User: The target is a SnoaL-like domain-containing protein from Actinomycetes.

Target sequence: MPLSADDRVAIHELVALHGHLMDDGAFDRLSELFTDDVAYDVTAYGFGVLRGHEAITEAARALGDGNPLGHHVTNVVVVEDPDGTVRARSKGLGVQADGSLGTVVYEDVVRRAATGWRIDRRRVVPRRRPLHP

Starting minibinder: ERKKAKNIDEALDKFSEEEFKEELKEFKKKFEKKNGEKITDDEAYINFVGFIAYLYGLDSEEGFERAKEILEKRKQ

This is the structural model for those sequences.
């Protein structure tokens, strides 16, 4: 089914909700963000690909105080590929307790579920060089 | 409390030999469970050092590259 304007708004809210739920430690609400079999690719940080909600929860808990205080999600662009795949690309700005910042790109594949849109695959891409792919 | 180090060698020096071995063993076990596949000891080492780099506010790539250097020297 082609993307409606309401679909685009819902996907924008979905990726923004991720930031709120992570900051709140609301791991009991991951089903609002992710499909049950989500692949959360954090190989760029040595964590590999986290599969499912439990893996994401355990990774976040293992980082403990290493987690940002704030996950700020911005610059959301939603596209539909010719094969019908829906992608969202967004920026994550992580604000640490000591005031340092980290910037990443989230490369998402999202899917329509019965009760709304969900992230099915996410790759976290750190930004290392200005003006570079 | 956020940990800090100036470079990966400083971060690694914060572990005793015993602590590092124990943490690496636990890291490999958890990694395989979460990723749904087994990895080699070398792969676990590389990923663990990349994770340590991240933990200490460094680029994980610095950790990956340093780990590869260390492993390469062990083969000589």
């Amino acid at each position: 089914m082609p993307l409606s304007a309401d679909d685009r708004v819902a996907i924008h809210e979905l990726v923004a909700l991720h930031g709120h739920l992570m900051d709140d430690g609301a791991f009991d609400r991951l089903s609002e963000l992710f499909t049950d079999d989500v692949a959360y690719d954090v190989t760029a940080y040595g964590f590999g690909v986290l599969r499912g909600h439990e893996a994401i929860t355990e990774a976040a808990r293992a980082l403990g105080d290493g987690n940002p205080l704030g996950h700020h999600v911005t610059n959301v662009v939603v596209v539909e590929d010719p094969d019908g795949t829906v992608r969202a690309r967004s920026k994550g700005l992580g604000v640490q307790a000591d005031g340092s910042l980290g910037t990443v790109v989230y490369e998402d594949v999202v899917r329509r579920a019965a009760t709304g849109w969900r992230i099915d695959r996410r790759r976290v891409v750190p930004r290392r060089r200005p003006l570079h792919p | 409390e956020r940990k800090k180090a100036k470079n990966i060698d400083e971060a690694l020096d914060k572990f005793s030999e015993e602590e590092f071995k124990e943490e690496l063993k636990e890291f490999k076990k958890k990694f395989e469970k979460k990723n749904g596949e087994k990895i080699t000891d070398d792969e676990a080492y590389i990923n663990f050092v990349g994770f340590i780099a991240y933990l200490y506010g460094l680029d994980s790539e610095e950790g990956f590259e340093r780990a590869k250097e260390i492993l390469e020297k062990r083969k000589q």

Expert: All structures and binding effects here are computed, and it would take experiments to confirm them.

User: The first step is N35F. Binder N35 lies against target G48 and V49 and hydrogen-bonds to the backbone of F47 and V49, while its own backbone bonds to target R51. What happens?

Expert: This is expected to hurt greatly, so the starting design remains the reference, the best design so far. No reliable binding position emerges, probably because a phenyl ring cannot replace the amide's hydrogen bonds.

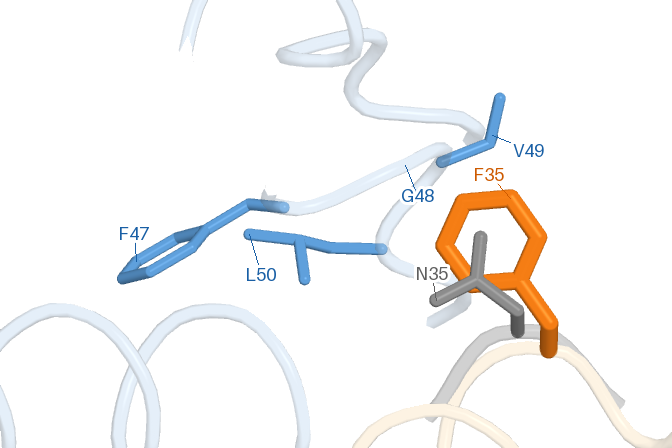
N35F overlaid on the earlier pose, with the old side chain gray, the new one orange and target F47, G48, V49 and L50 blue. In every panel, a dashed line is a polar contact in that particular model; the description keeps to bonds found in a majority of the models.

User: What about E1M with F51I? E1's backbone hydrogen-bonds to target D65, and F51, in helix 3, touches target F47 and L63.

Expert: The pair is predicted to bind better and becomes the reference. M1 meets target D98, I51 sits against target G46 and F47, and binder F64 gains contact with target Y45. The smaller isoleucine may let the helix settle closer, but neither mutation can be credited alone.

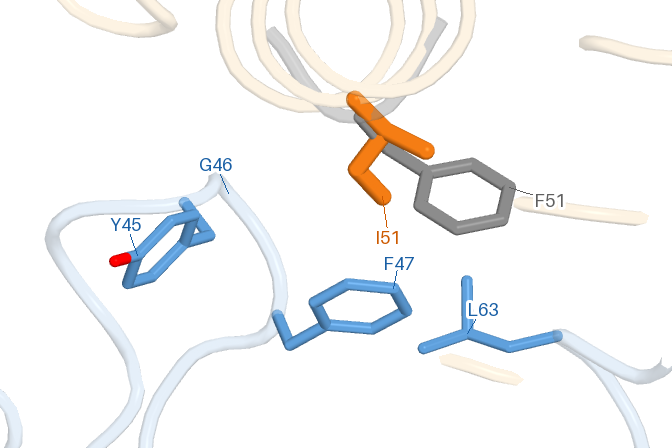
F51I beside target Y45, G46, F47 and L63.

User: And I51K, replacing that isoleucine against target G46 and F47?

Expert: It is expected to reduce affinity, so I51 stays. Lysine keeps only target F47, which binder Y54 now also touches. Binder N35 loses its bond to that residue's backbone, and binder F64 leaves target Y45. A charge probably suits this nonpolar patch poorly.

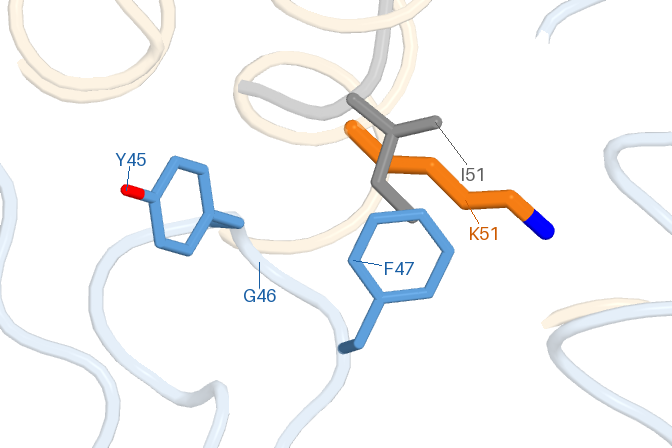
I51K with target Y45, G46 and F47.

User: N35 in helix 2 still bonds to the backbone of target F47 and V49. How does N35Y fare?

Expert: By the model, it is far less likely to bind, and N35 is retained. There is no dependable complex. Like phenylalanine, tyrosine seems too bulky to stand in for a small amide held against the backbone.

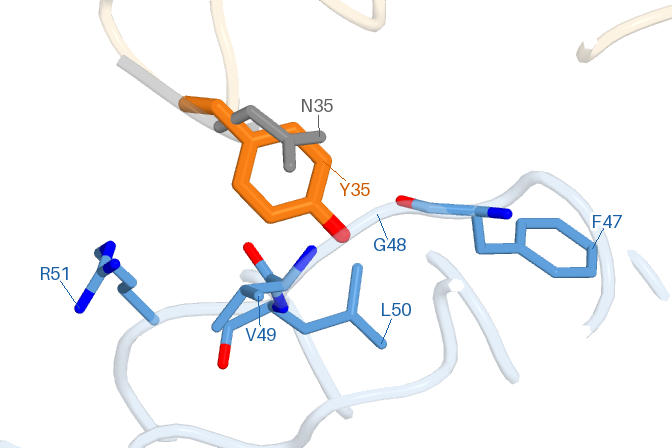
N35Y superimposed on the earlier pose, near target F47, G48, V49, L50 and R51.

User: This step combines F31R and D59L. F31, in helix 2, rests on target F47 and G48, and loop residue D59 forms a salt bridge with target R128.

Expert: Together they are predicted to bind much worse, and neither is kept. The binder cannot be placed with confidence. Charging a hydrophobic contact, removing a salt bridge, or both could be responsible.

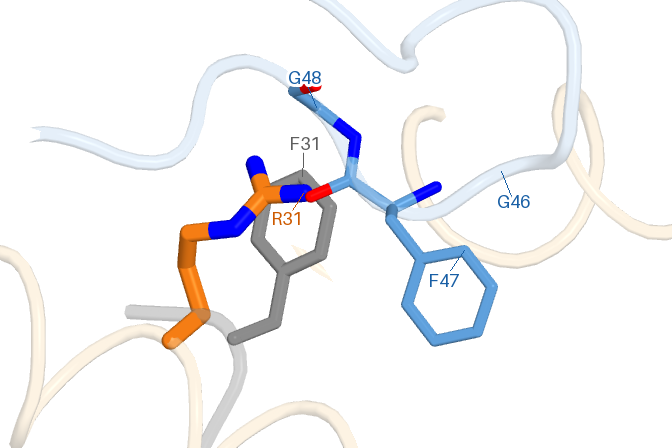
F31R laid onto the earlier pose beside target G46, F47 and G48.

User: What does E61L do in helix 4, where the glutamate leans on target R128?

Expert: It is expected to reduce affinity sharply, so E61 stays. No trustworthy arrangement is found. Although E61 makes no salt bridge, its negative charge may be useful near the arginine.

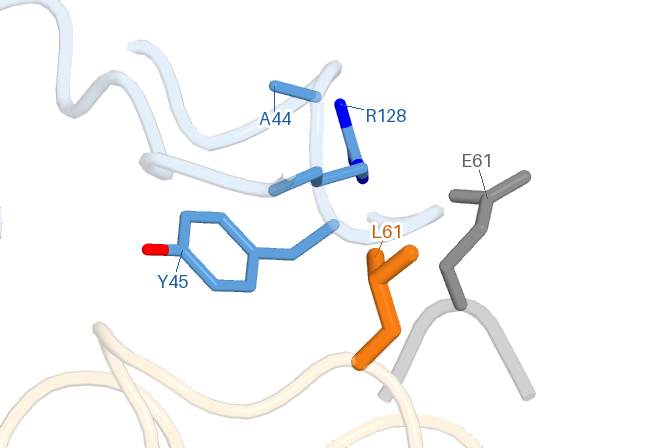
E61L with target A44, Y45 and R128.

User: And D59Q alone, at the salt bridge to target R128?

Expert: Predicted binding is much worse, and the reference keeps D59. The complex is too uncertain for its contacts to be read. Glutamine is polar but longer and neutral, which suggests that polarity alone cannot replace aspartate's charge.

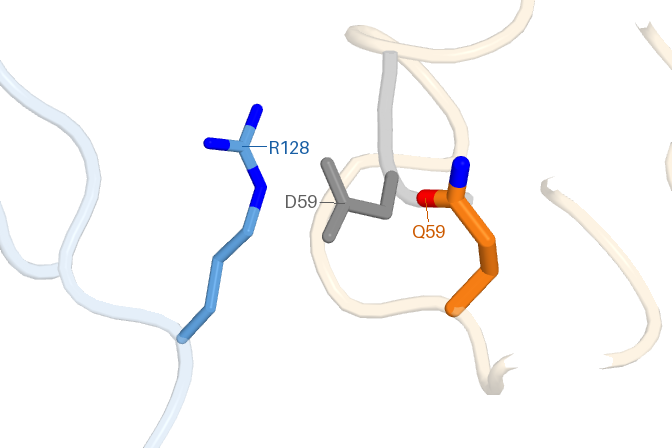
D59Q overlaid on the earlier pose next to target R128.

User: Loop residue G36 has no consistent contact with the target. What comes of G36Q?

Expert: This mutation is expected to enhance affinity greatly, and it joins the reference. Q36 lies against target R51. The added side chain plausibly extends the interface beside the hydrogen bonds of binder positions 34 and 35.

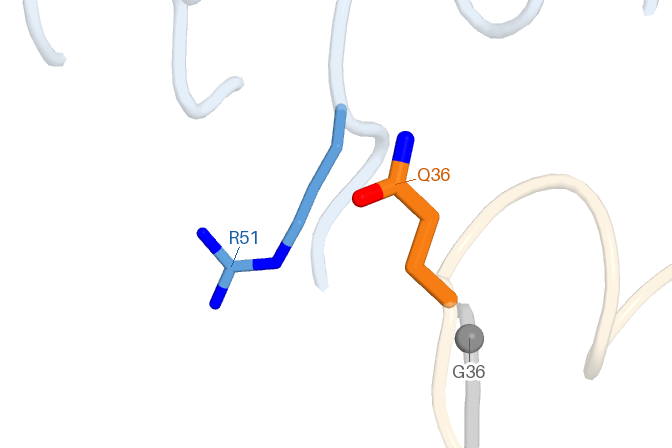
G36Q beside target R51.

User: How about I51Y, at the contact with target G46 and F47?

Expert: The model makes binding far less likely, so I51 remains. Tyrosine touches only target F47. Binder Y54 loses the hydrogen bonds it makes in the reference to target Q96 and the G66 backbone, and binder F64 loses target Y45. A rigid ring may fit this space badly.

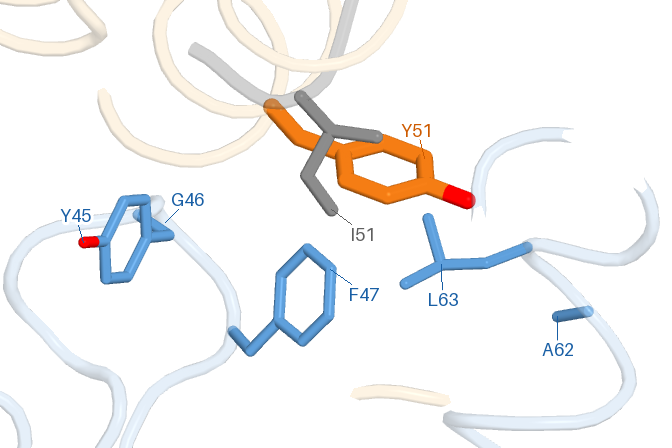
I51Y among target Y45, G46, F47, A62 and L63.

User: And I51M, starting from the same contacts with target G46 and F47?

Expert: Predicted binding is about the same, leaving I51 in place. Methionine and binder Y54 both touch target F47. The contacts lost with tyrosine disappear here too, so those losses alone cannot explain its result. The position seems to prefer an uncharged, nonaromatic side chain.

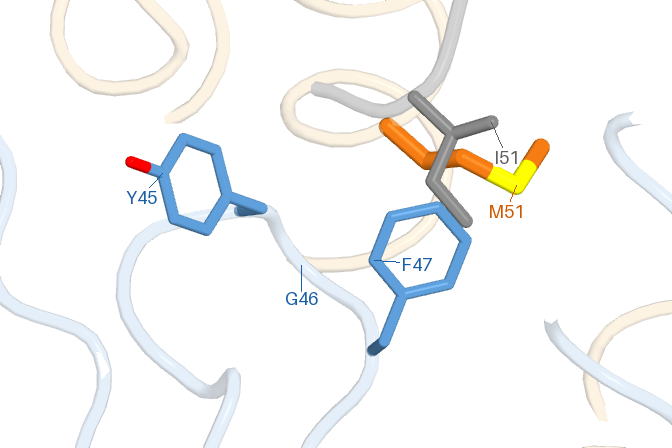
I51M near target Y45, G46 and F47.

User: N47 in helix 3 sits against target G46. What if it becomes glutamine, N47Q?

Expert: That is expected to hurt badly and is not carried forward. The binder finds no convincing position. Glutamine keeps the amide and adds just one methylene, so space against this glycine may be tight.

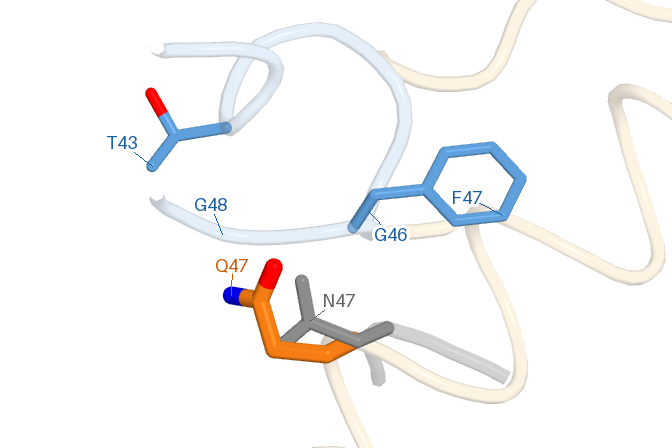
N47Q with target T43, G46, F47 and G48.

User: In the same helix, L55 touches target L63. What is the prediction for L55G?

Expert: It is predicted to bind far worse, so L55 stays. Glycine makes no lasting contact, and binder Y54 loses its bonds to target G66 and Q96, though binder M1 gains a backbone bond to target D65. Glycine may loosen the helix and remove support for the neighbouring tyrosine.

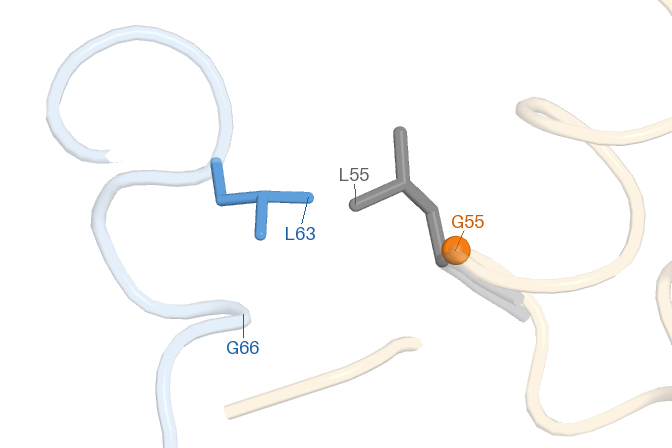
L55G beside target L63 and G66.

User: This step pairs F27Y with F64D. F27, in helix 2, grazes target G46, while F64, in helix 4, covers target A44, Y45 and G46.

Expert: The combination is much less likely to bind, by the model, and both are dropped. No credible complex is predicted. Burying an aspartate is one plausible cost, but the added tyrosine hydroxyl could also contribute, and this step cannot separate them.

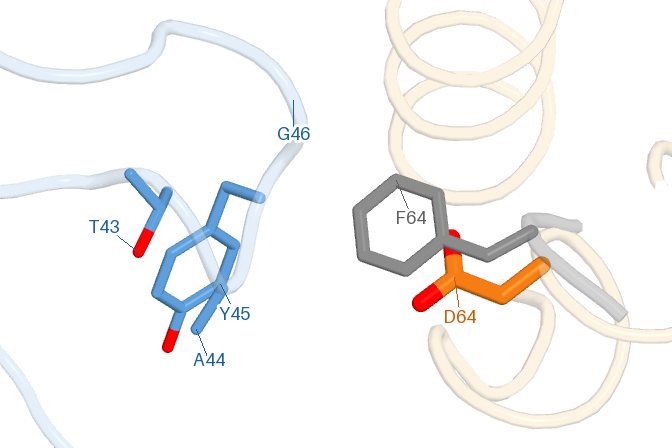
F64D superimposed on the earlier pose, with target T43, A44, Y45 and G46.

User: What about K34N? In helix 2, K34 touches target L50, A55 and A59 and shares a backbone-to-backbone hydrogen bond with target R51.

Expert: It is expected to help, giving a new reference. N34 keeps the backbone bond and target A55, gives up the other two contacts, and hydrogen-bonds to target E58. Either the new bond or the removal of the long, charged lysine could account for the gain.

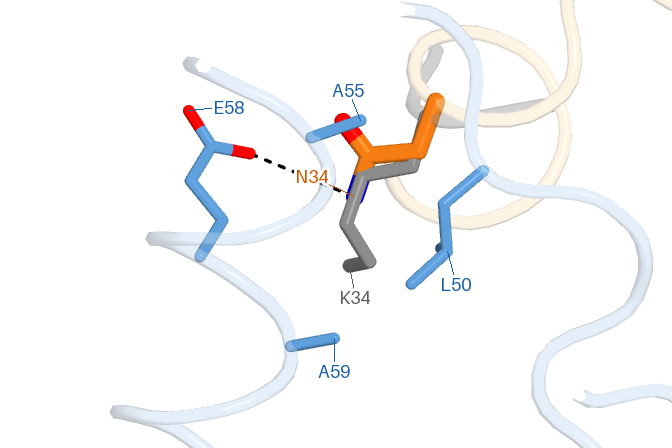
K34N near target L50, A55, E58 and A59.

User: Then how does N34A compare, given that asparagine's bond to target E58?

Expert: Little change in affinity is expected, and N34 stays. Alanine loses that bond but retains the contacts with target R51 and A55. The earlier gain therefore probably owes more to removing lysine than to the added hydrogen bond.

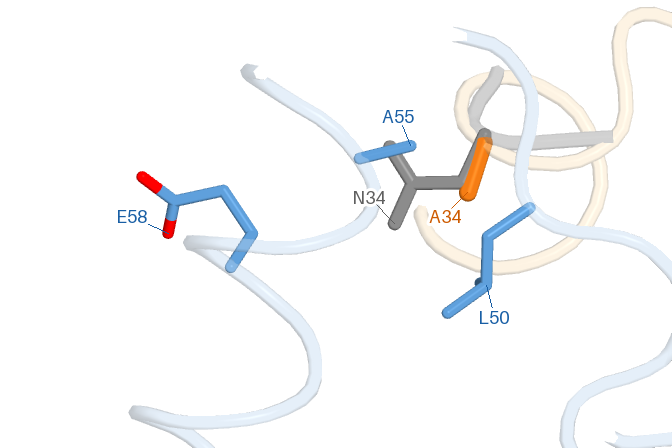
N34A with target L50, A55 and E58.

User: And F64M, where the ring lies across target A44, Y45 and G46?

Expert: It is predicted to bind about equally well, so the reference is unchanged. Methionine holds target A44 and G46 but not Y45, and binder K4 loses its salt bridge to target D98. A sizeable hydrophobic side chain appears sufficient, even without a ring.

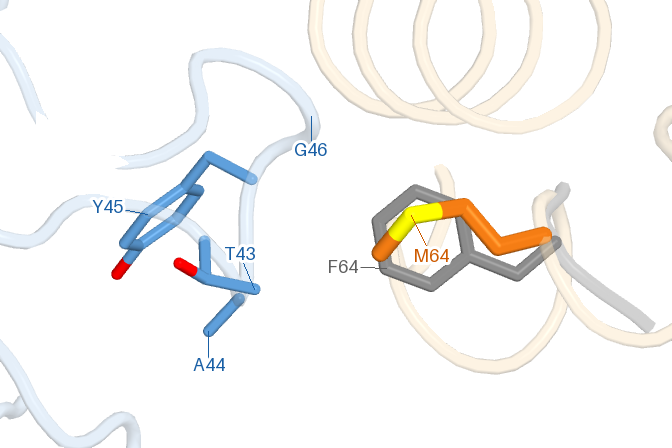
F64M beside target T43, A44, Y45 and G46.

User: What does L55V do to the leucine's contact with target L63?

Expert: It is expected neither to help nor to hurt, and L55 is kept. Valine only brushes target L63, and binder Y54 loses its bond to the target G66 backbone. Set beside glycine, this suggests that having a nonpolar side chain matters more than close contact.

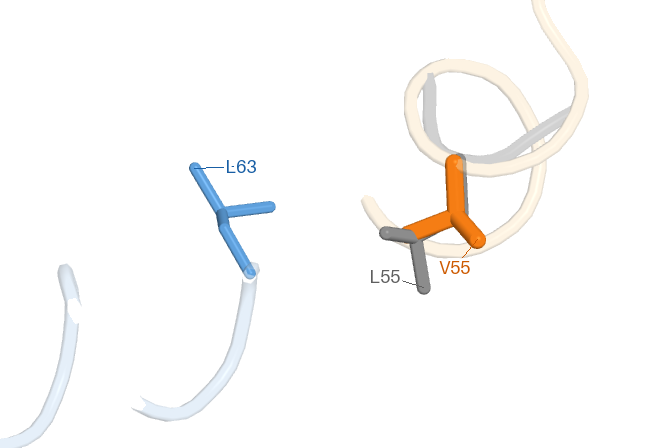
L55V next to target L63.

User: K33 in helix 2 forms a salt bridge with target E54. How does K33A do?

Expert: Computed binding is essentially unchanged, and K33 remains. Alanine has no steady partner on the target. The bridge may be exposed to water, where charge pairs often contribute little.

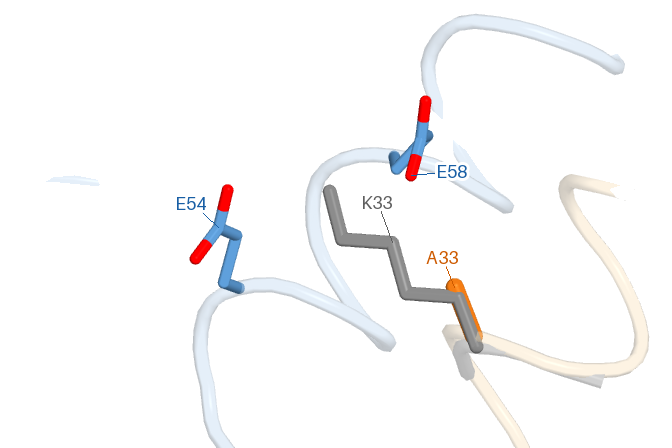
K33A with target E54 and E58.

User: Which design is best overall?

Expert: The one carrying E1M, K34N, G36Q and F51I, which is predicted to bind far better than the start, with a confidently modelled interface.

Its sequence: MRKKAKNIDEALDKFSEEEFKEELKEFKKKFEKNNQEKITDDEAYINFVGIIAYLYGLDSEEGFERAKEILEKRKQ

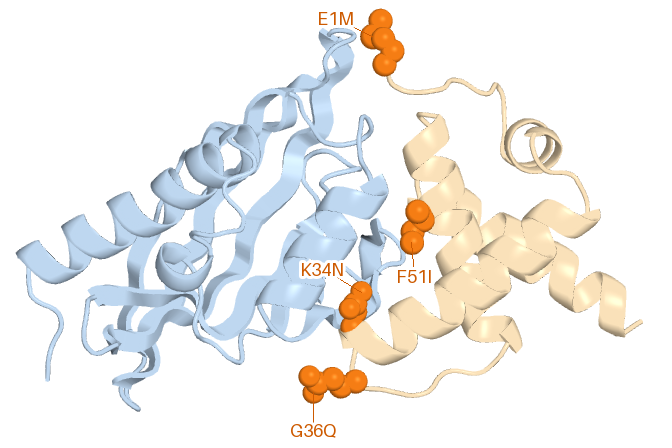
The whole final complex, with the target pale blue, the binder pale orange and the side chains that differ from the start as orange spheres.

User: What does this target want from a binder?

Expert: The predictions favor a close fit around target A44 through R51. On the binder, that means asparagine at 35 to bond with the target backbone, the short asparagine at 47, and glutamine at 36 to reach target R51. They favor isoleucine or methionine at 51, leucine or valine at 55, phenylalanine or methionine at 64, and a small residue such as asparagine or alanine at 34. Binder D59 and E61 appear best kept acidic beside target R128, whereas the salt bridge from binder K33 looks dispensable. Binder F31 and Y54 also line the interface, though neither is changed alone.

The predictions disfavor aromatic rings at 35, a longer amide at 47, lysine or tyrosine at 51, and glycine at 55. Charges at 31 and 64 are also suspect, but that evidence comes only from paired mutations.